Changing an antibody Fv against an acyl carrier protein

The target was an acyl carrier protein from Microbacteriaceae: MADRAQFLSFLEEILEAPGGSVAFESDLEELGWDSLSDLGFIAGVDERFGKTVDPERLAESETPNDLYTLVFG

The starting antibody Fv, with its heavy and light chains each numbered sequentially, was: VH: QVQLVQSGAEVKKPGASVKVSCKASGYTFTSHRIHWVRQAPGQGLEWMGWINPESGNTNYAQKFQGRVTMTRDTSISTAYMELSRLRSDDTAVYYCARPRFPLERGTFTLDNYWGQGTLVTVSS VL: DIQMTQSPSSLSASVGDRVTITCRASQSISFLLNWYQQKPGKAPKLLIYAADYLQSGVPSRFSGSGSGTDFTLTISSLQPEDFATYYCQQFKNYPRTFGQGTKVEIK

All structures and binding outcomes here were predicted by computation rather than measured.

The first candidate was light A50L in CDR-L2, where the alanine rested against target L39. The variant was dropped, as it was predicted to bind far worse. It could not be placed reliably on the target, perhaps because the site had little room for a larger side chain.

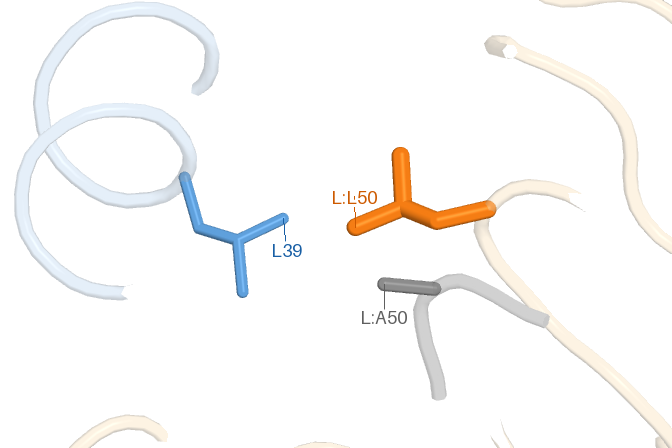
Light A50L beside target L39, with the old side chain gray, the new one orange and target residues blue. The close-ups each come from a single predicted structure, whose polar contacts are dashed; the discussion ignores those that don't recur across predictions.

Next came heavy R33I with light L32V/K92Y/Y94L. Heavy R33, in CDR-H1, formed a salt bridge with target D46, hydrogen-bonded to the backbone of target D46 and E47, and lay against the latter. Light L32 touched target I42 and P55, light K92 grazed target T52, and light Y94 hydrogen-bonded to target D46. Once these changes were introduced, the Fv became a far weaker binder in the prediction. No dependable pose emerged. Removing two partners of target D46 was a plausible cause, though no change was isolated.

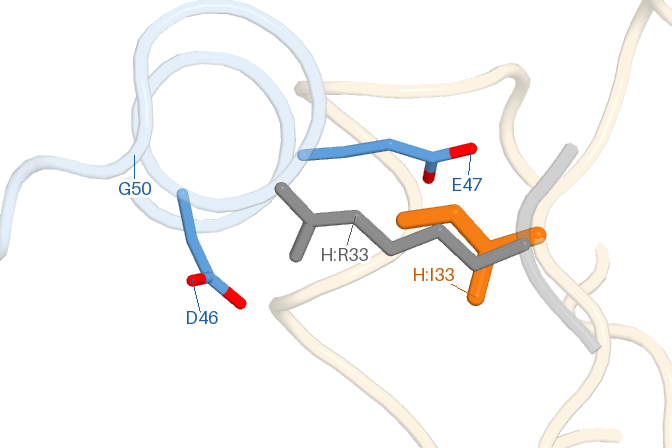
Heavy R33I, laid onto the parent's pose, with target D46, E47 and G50.

Heavy R33Y changed only that arginine, the partner of target D46 and E47. Predicted engagement with the target faded sharply, leaving the pose uncertain. Tyrosine can donate a hydrogen bond, but it lacks the positive charge that probably suited this acidic patch.

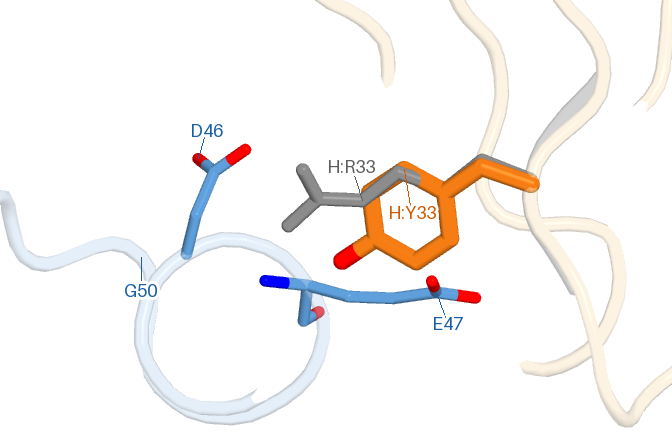
Heavy R33Y, laid onto the parent's pose, with target D46, E47 and G50.

Light F91W enlarged a CDR-L3 ring that leaned on target L39. This variant was a keeper, predicted to bind better, and it became the parent for the following changes. The tryptophan kept that contact and also reached target A43, so its broader ring probably covered more of the helix's nonpolar face.

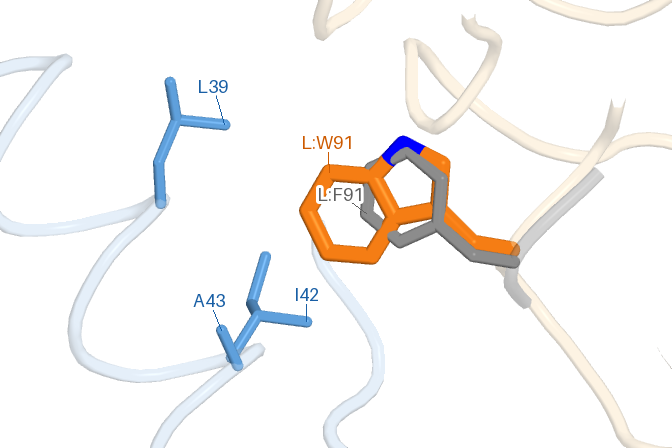
Light F91W with target L39, I42 and A43.

Heavy E104F replaced a CDR-H3 glutamate that had no lasting contact with the target. With it, the Fv became a weaker predicted binder, and the parent stayed. The phenylalanine lay against target R48, and heavy R33 gained a salt bridge to target E47. These added contacts did not explain the decline.

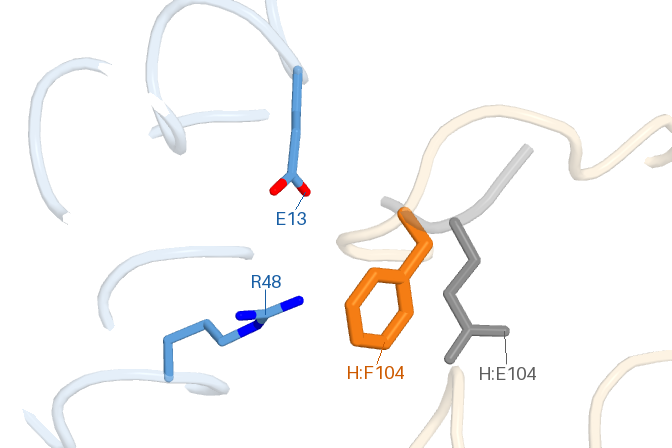
Heavy E104F with target E13 and R48.

Heavy R33S put a small polar residue in place of the arginine that held target D46 and E47. Modelled engagement faded, and the change was set aside. The serine only brushed target E47. Heavy W50 picked up target G50, while light Y53 lost its hydrogen bond to target S35. The missing salt bridge was again a likely cost.

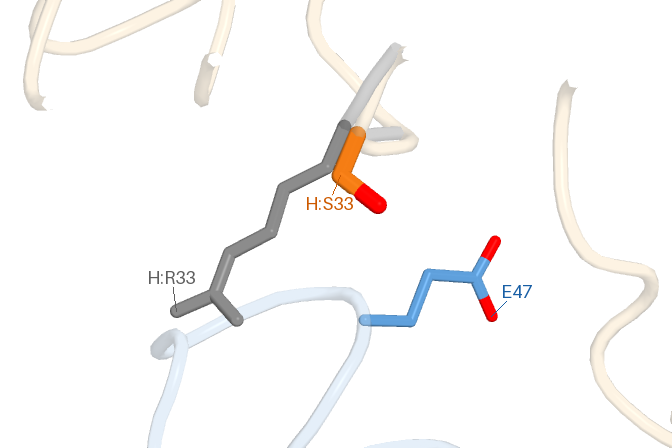
Heavy R33S near target E47, with the parent laid onto the new pose.

Heavy T107E was paired with light F31S. The threonine, in CDR-H3, skimmed target E16, while the phenylalanine, in CDR-L1, covered target L39, I42 and P55. The variant was expected to bind better and became the parent. Neither new residue touched the target consistently, so the contacts did not account for the gain, and neither change could be credited alone.

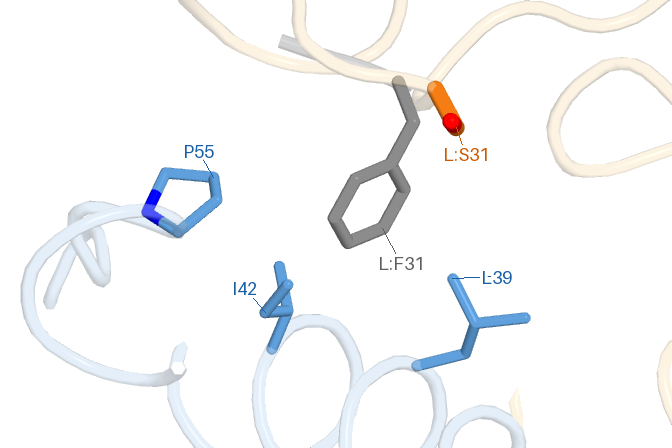
Light F31S with target L39, I42 and P55.

Heavy E104F was then tried on this parent, where the glutamate still had no regular target partner. The Fv became neither a tighter nor a weaker predicted binder, and the change was not kept. This time the ring met target E13 and I14, while heavy F108 let go of target L39 and G40. The gains and losses may have cancelled.

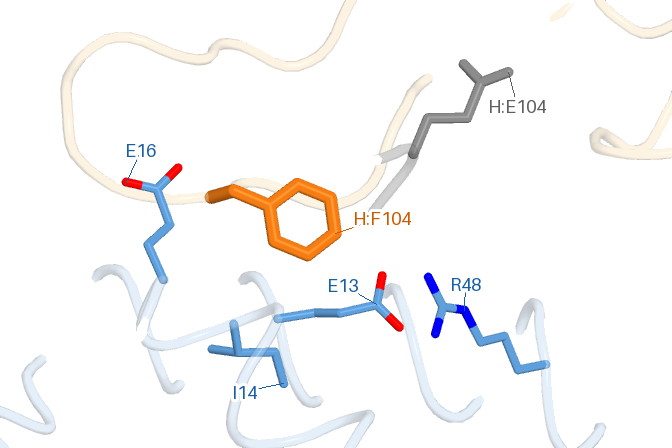
Heavy E104F with target E13, I14, E16 and R48, with the parent laid onto the new pose.

Light Y94H altered the CDR-L3 tyrosine that lay against target D46 and hydrogen-bonded to it. Computed engagement fell steeply, and no trustworthy pose was found. Histidine is shorter and may have been unable to reach the aspartate as the tyrosine hydroxyl did.

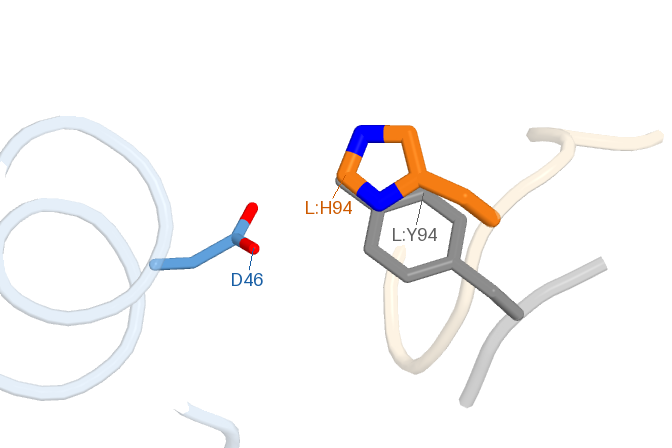
Light Y94H with target D46.

Heavy R33V swapped the arginine at target D46 and E47 for a short, branched residue. The variant was dropped, with far worse predicted binding. The pose shifted, and the valine made only a backbone-to-backbone hydrogen bond with target E47. Heavy H32 and F101 gained contacts with that glutamate, and heavy W50 with target G50, but heavy F108 left target L39 and G40, and light Y53 lost its bond to target S35. The arginine probably helped orient the whole Fv.

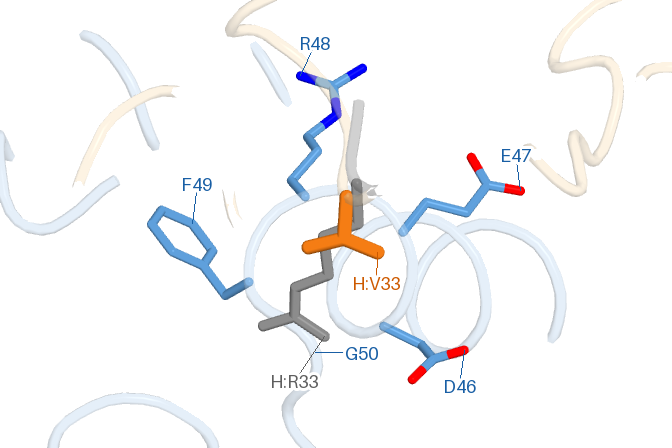
Heavy R33V with target D46 through G50, with the parent laid onto the new pose.

Light Y94I removed the ring and hydroxyl that met target D46. Once it was introduced, the Fv became a much weaker predicted binder, with no clear placement. An isoleucine side chain cannot hydrogen-bond, so this and the histidine result suggested a need for both reach and a donor.

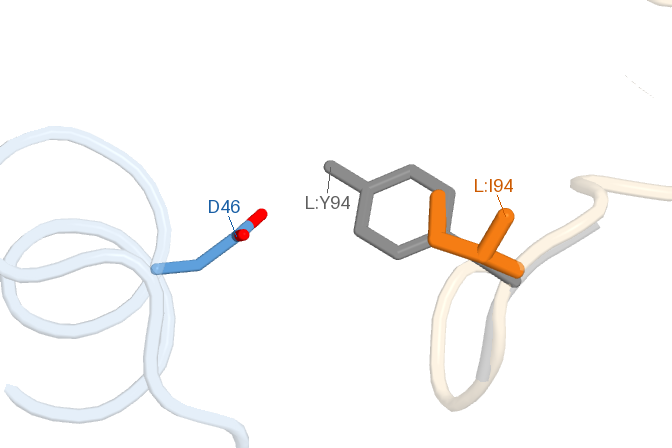
Light Y94I, laid onto the parent's pose, with target D46.

Light L32M changed a CDR-L1 leucine that sat against target I42. Engagement was predicted to fade greatly. There was no reliable pose to explain why, though the longer, more flexible methionine may have fitted less snugly than branched leucine.

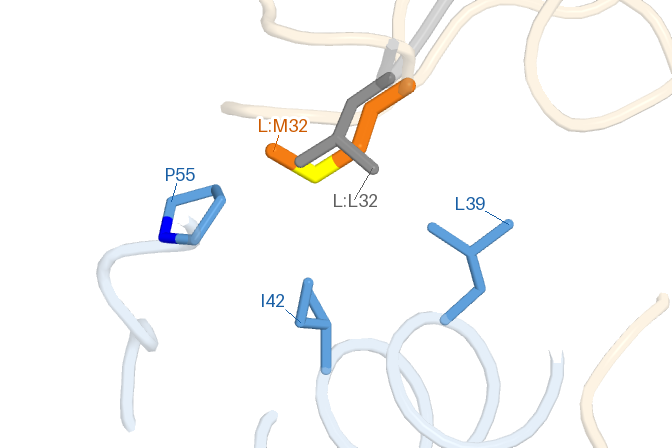
Light L32M with target L39, I42 and P55.

Heavy L103F/G106S came with light A50V/W91Y. In CDR-H3, heavy L103 touched target E13 and I14, and heavy G106 grazed target E16. Light A50 and W91 both met target L39, with the tryptophan also on target A43. The variant was predicted to bind far worse and was dropped. Its pose was unresolved. Crowding at light 50 would fit the earlier leucine result, but any of these changes could have contributed.

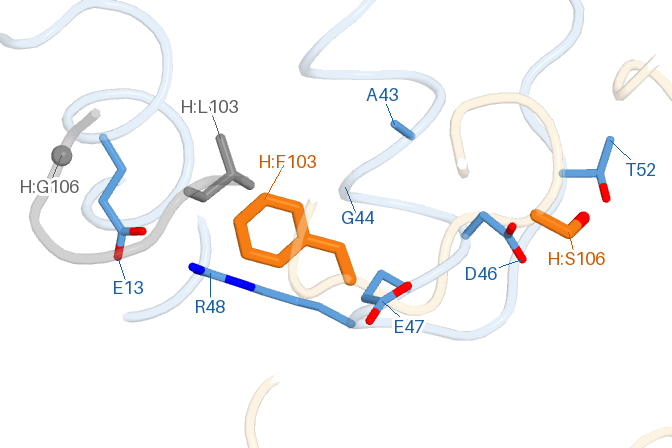
Heavy L103F/G106S, laid onto the parent's pose, with target residues including E13, A43, E47 and R48.

Another candidate joined heavy S31K to light L32Y/Y53N/N93G. Heavy S31 and light N93 made only glancing contact with target E47 and T52, respectively. Light L32 touched target I42, and light Y53, in CDR-L2, hydrogen-bonded to target S35 while lying on target L36 and L39. With these changes, the Fv became a far weaker modelled binder and could not be positioned with confidence. Replacing light L32 was one suspect, given the methionine result.

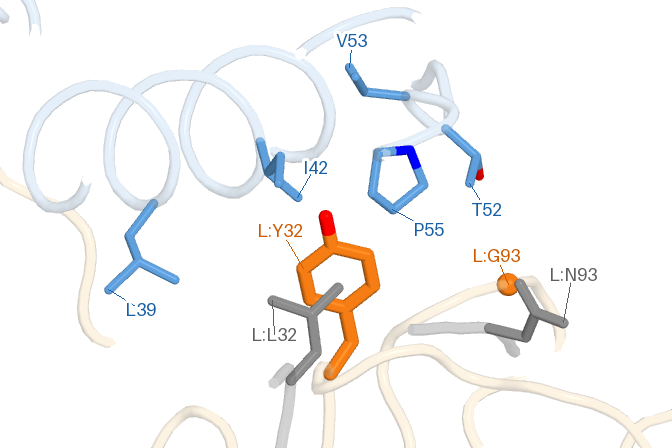
Light L32Y/N93G with target L39, I42, T52, V53 and P55.

Heavy N57D/F101I/P102S/F108L changed one position in CDR-H2 and three in CDR-H3. Heavy F101 touched target A43 and heavy F108 touched target L36, L39 and G40, while the other two had no stable contact. Predicted engagement intensified, making this the parent. Heavy I101 kept target A43, heavy L108 kept target L36 and L39, and heavy D57 and S102 remained unengaged. Heavy R105 and G106 gained backbone hydrogen bonds to target E16, while the backbone of heavy R33 lost its bond to target E47. The loop may have settled more favorably, though no single change could take the credit.

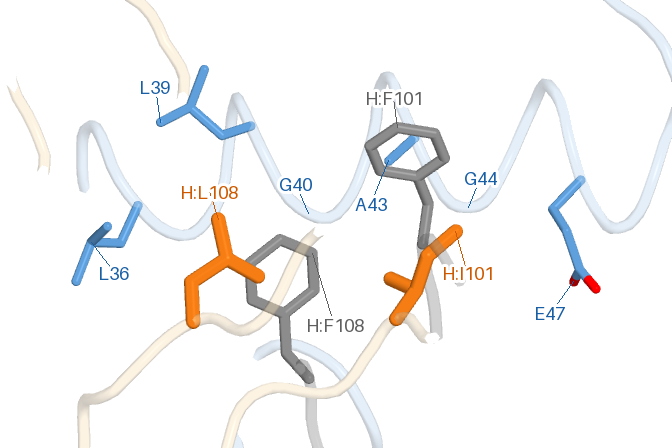
Heavy F101I/F108L with target L36, L39, G40 and A43, with the parent laid onto the new pose.

Light N93D added a negative charge at a CDR-L3 position that just brushed target T52. The variant showed no real gain or loss in predicted binding, so the parent stayed. The aspartate made the same faint contact, probably too peripheral for its charge to matter.

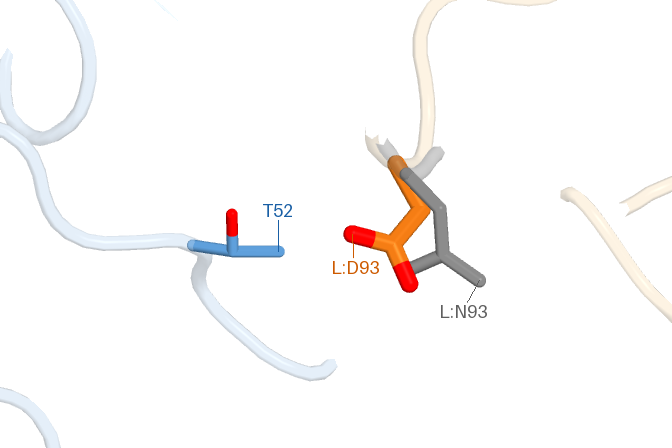
Light N93D with target T52.

Heavy I101F with light Y53N replaced an isoleucine on target A43 and a tyrosine on target L36 and L39. Together they left the Fv about as tight a predicted binder as before, and were not carried forward. The phenylalanine spread across target G40, A43 and G44, while the asparagine hardly reached target L39. One may have offset the other, or both may have mattered little.

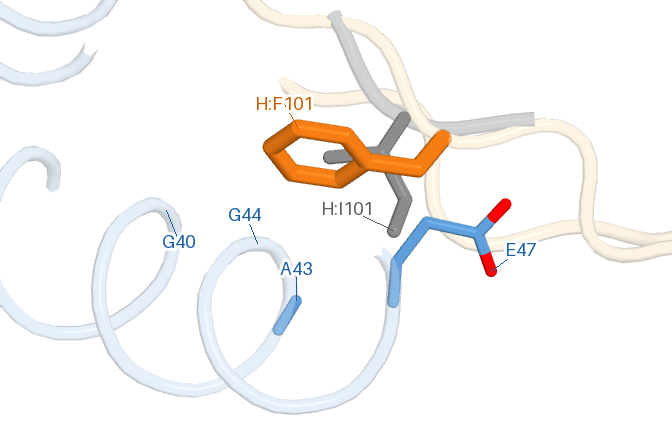
Heavy I101F with target G40, A43, G44 and E47.

Heavy L110A trimmed a CDR-H3 leucine that had no persistent target contact. Computed engagement intensified, and the change was kept. The alanine made no regular contact either, while heavy R105 lost its backbone bond to target E16 and light Y53 lost touch with target L36. The contacts did not explain the gain, which may have come from an effect on the loop's shape.

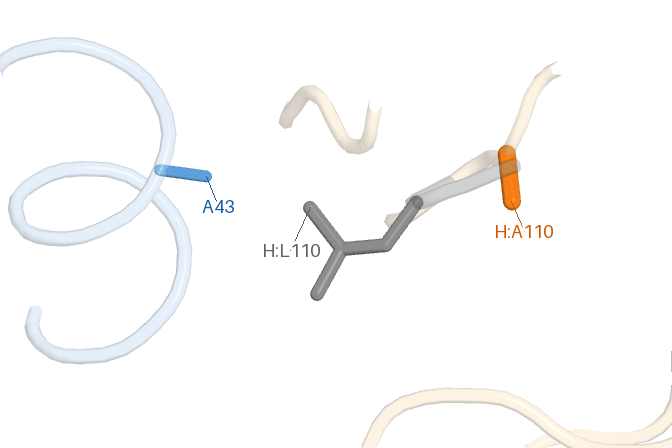
Heavy L110A with target A43.

That candidate was the best overall, predicted to bind far better than the start and with a confidently modelled interface. It carried heavy N57D/F101I/P102S/T107E/F108L/L110A and light F31S/F91W.

Its sequence was: VH: QVQLVQSGAEVKKPGASVKVSCKASGYTFTSHRIHWVRQAPGQGLEWMGWINPESGDTNYAQKFQGRVTMTRDTSISTAYMELSRLRSDDTAVYYCARPRISLERGELTADNYWGQGTLVTVSS VL: DIQMTQSPSSLSASVGDRVTITCRASQSISSLLNWYQQKPGKAPKLLIYAADYLQSGVPSRFSGSGSGTDFTLTISSLQPEDFATYYCQQWKNYPRTFGQGTKVEIK

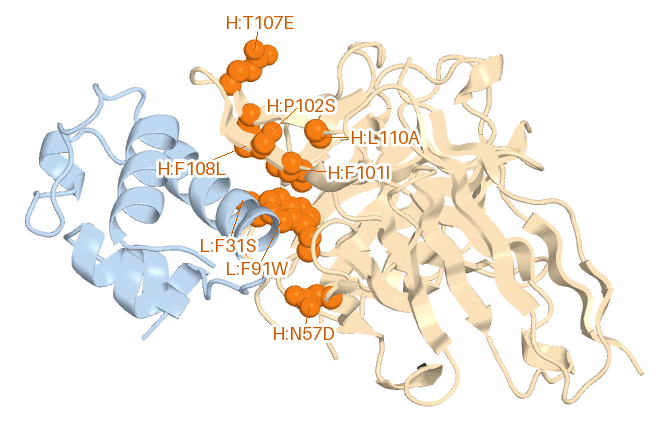
The final complex, with the target pale blue, the binder pale orange and side chains that differ from the start as orange spheres.

The predictions favored a binder that surrounded target D46 with positive charges at heavy R33 and light R96 and a hydrogen-bonding tyrosine at light 94. Light R96 was never varied, but every replacement at the other two lowered predicted binding. Along the target's helical face, they favored nonpolar side chains: a broad tryptophan at light 91 on target A43, and leucine at light 32 on target I42. Heavy I101, L103 and L108 extended that cover over target I14, L36, L39, G40 and A43, although their separate contributions were not established.

The predictions argued against enlarging light A50, replacing light L32 even with methionine, or adding a ring at heavy 104 merely to make more contact. Away from the direct contacts, they preferred a small alanine to leucine at heavy 110.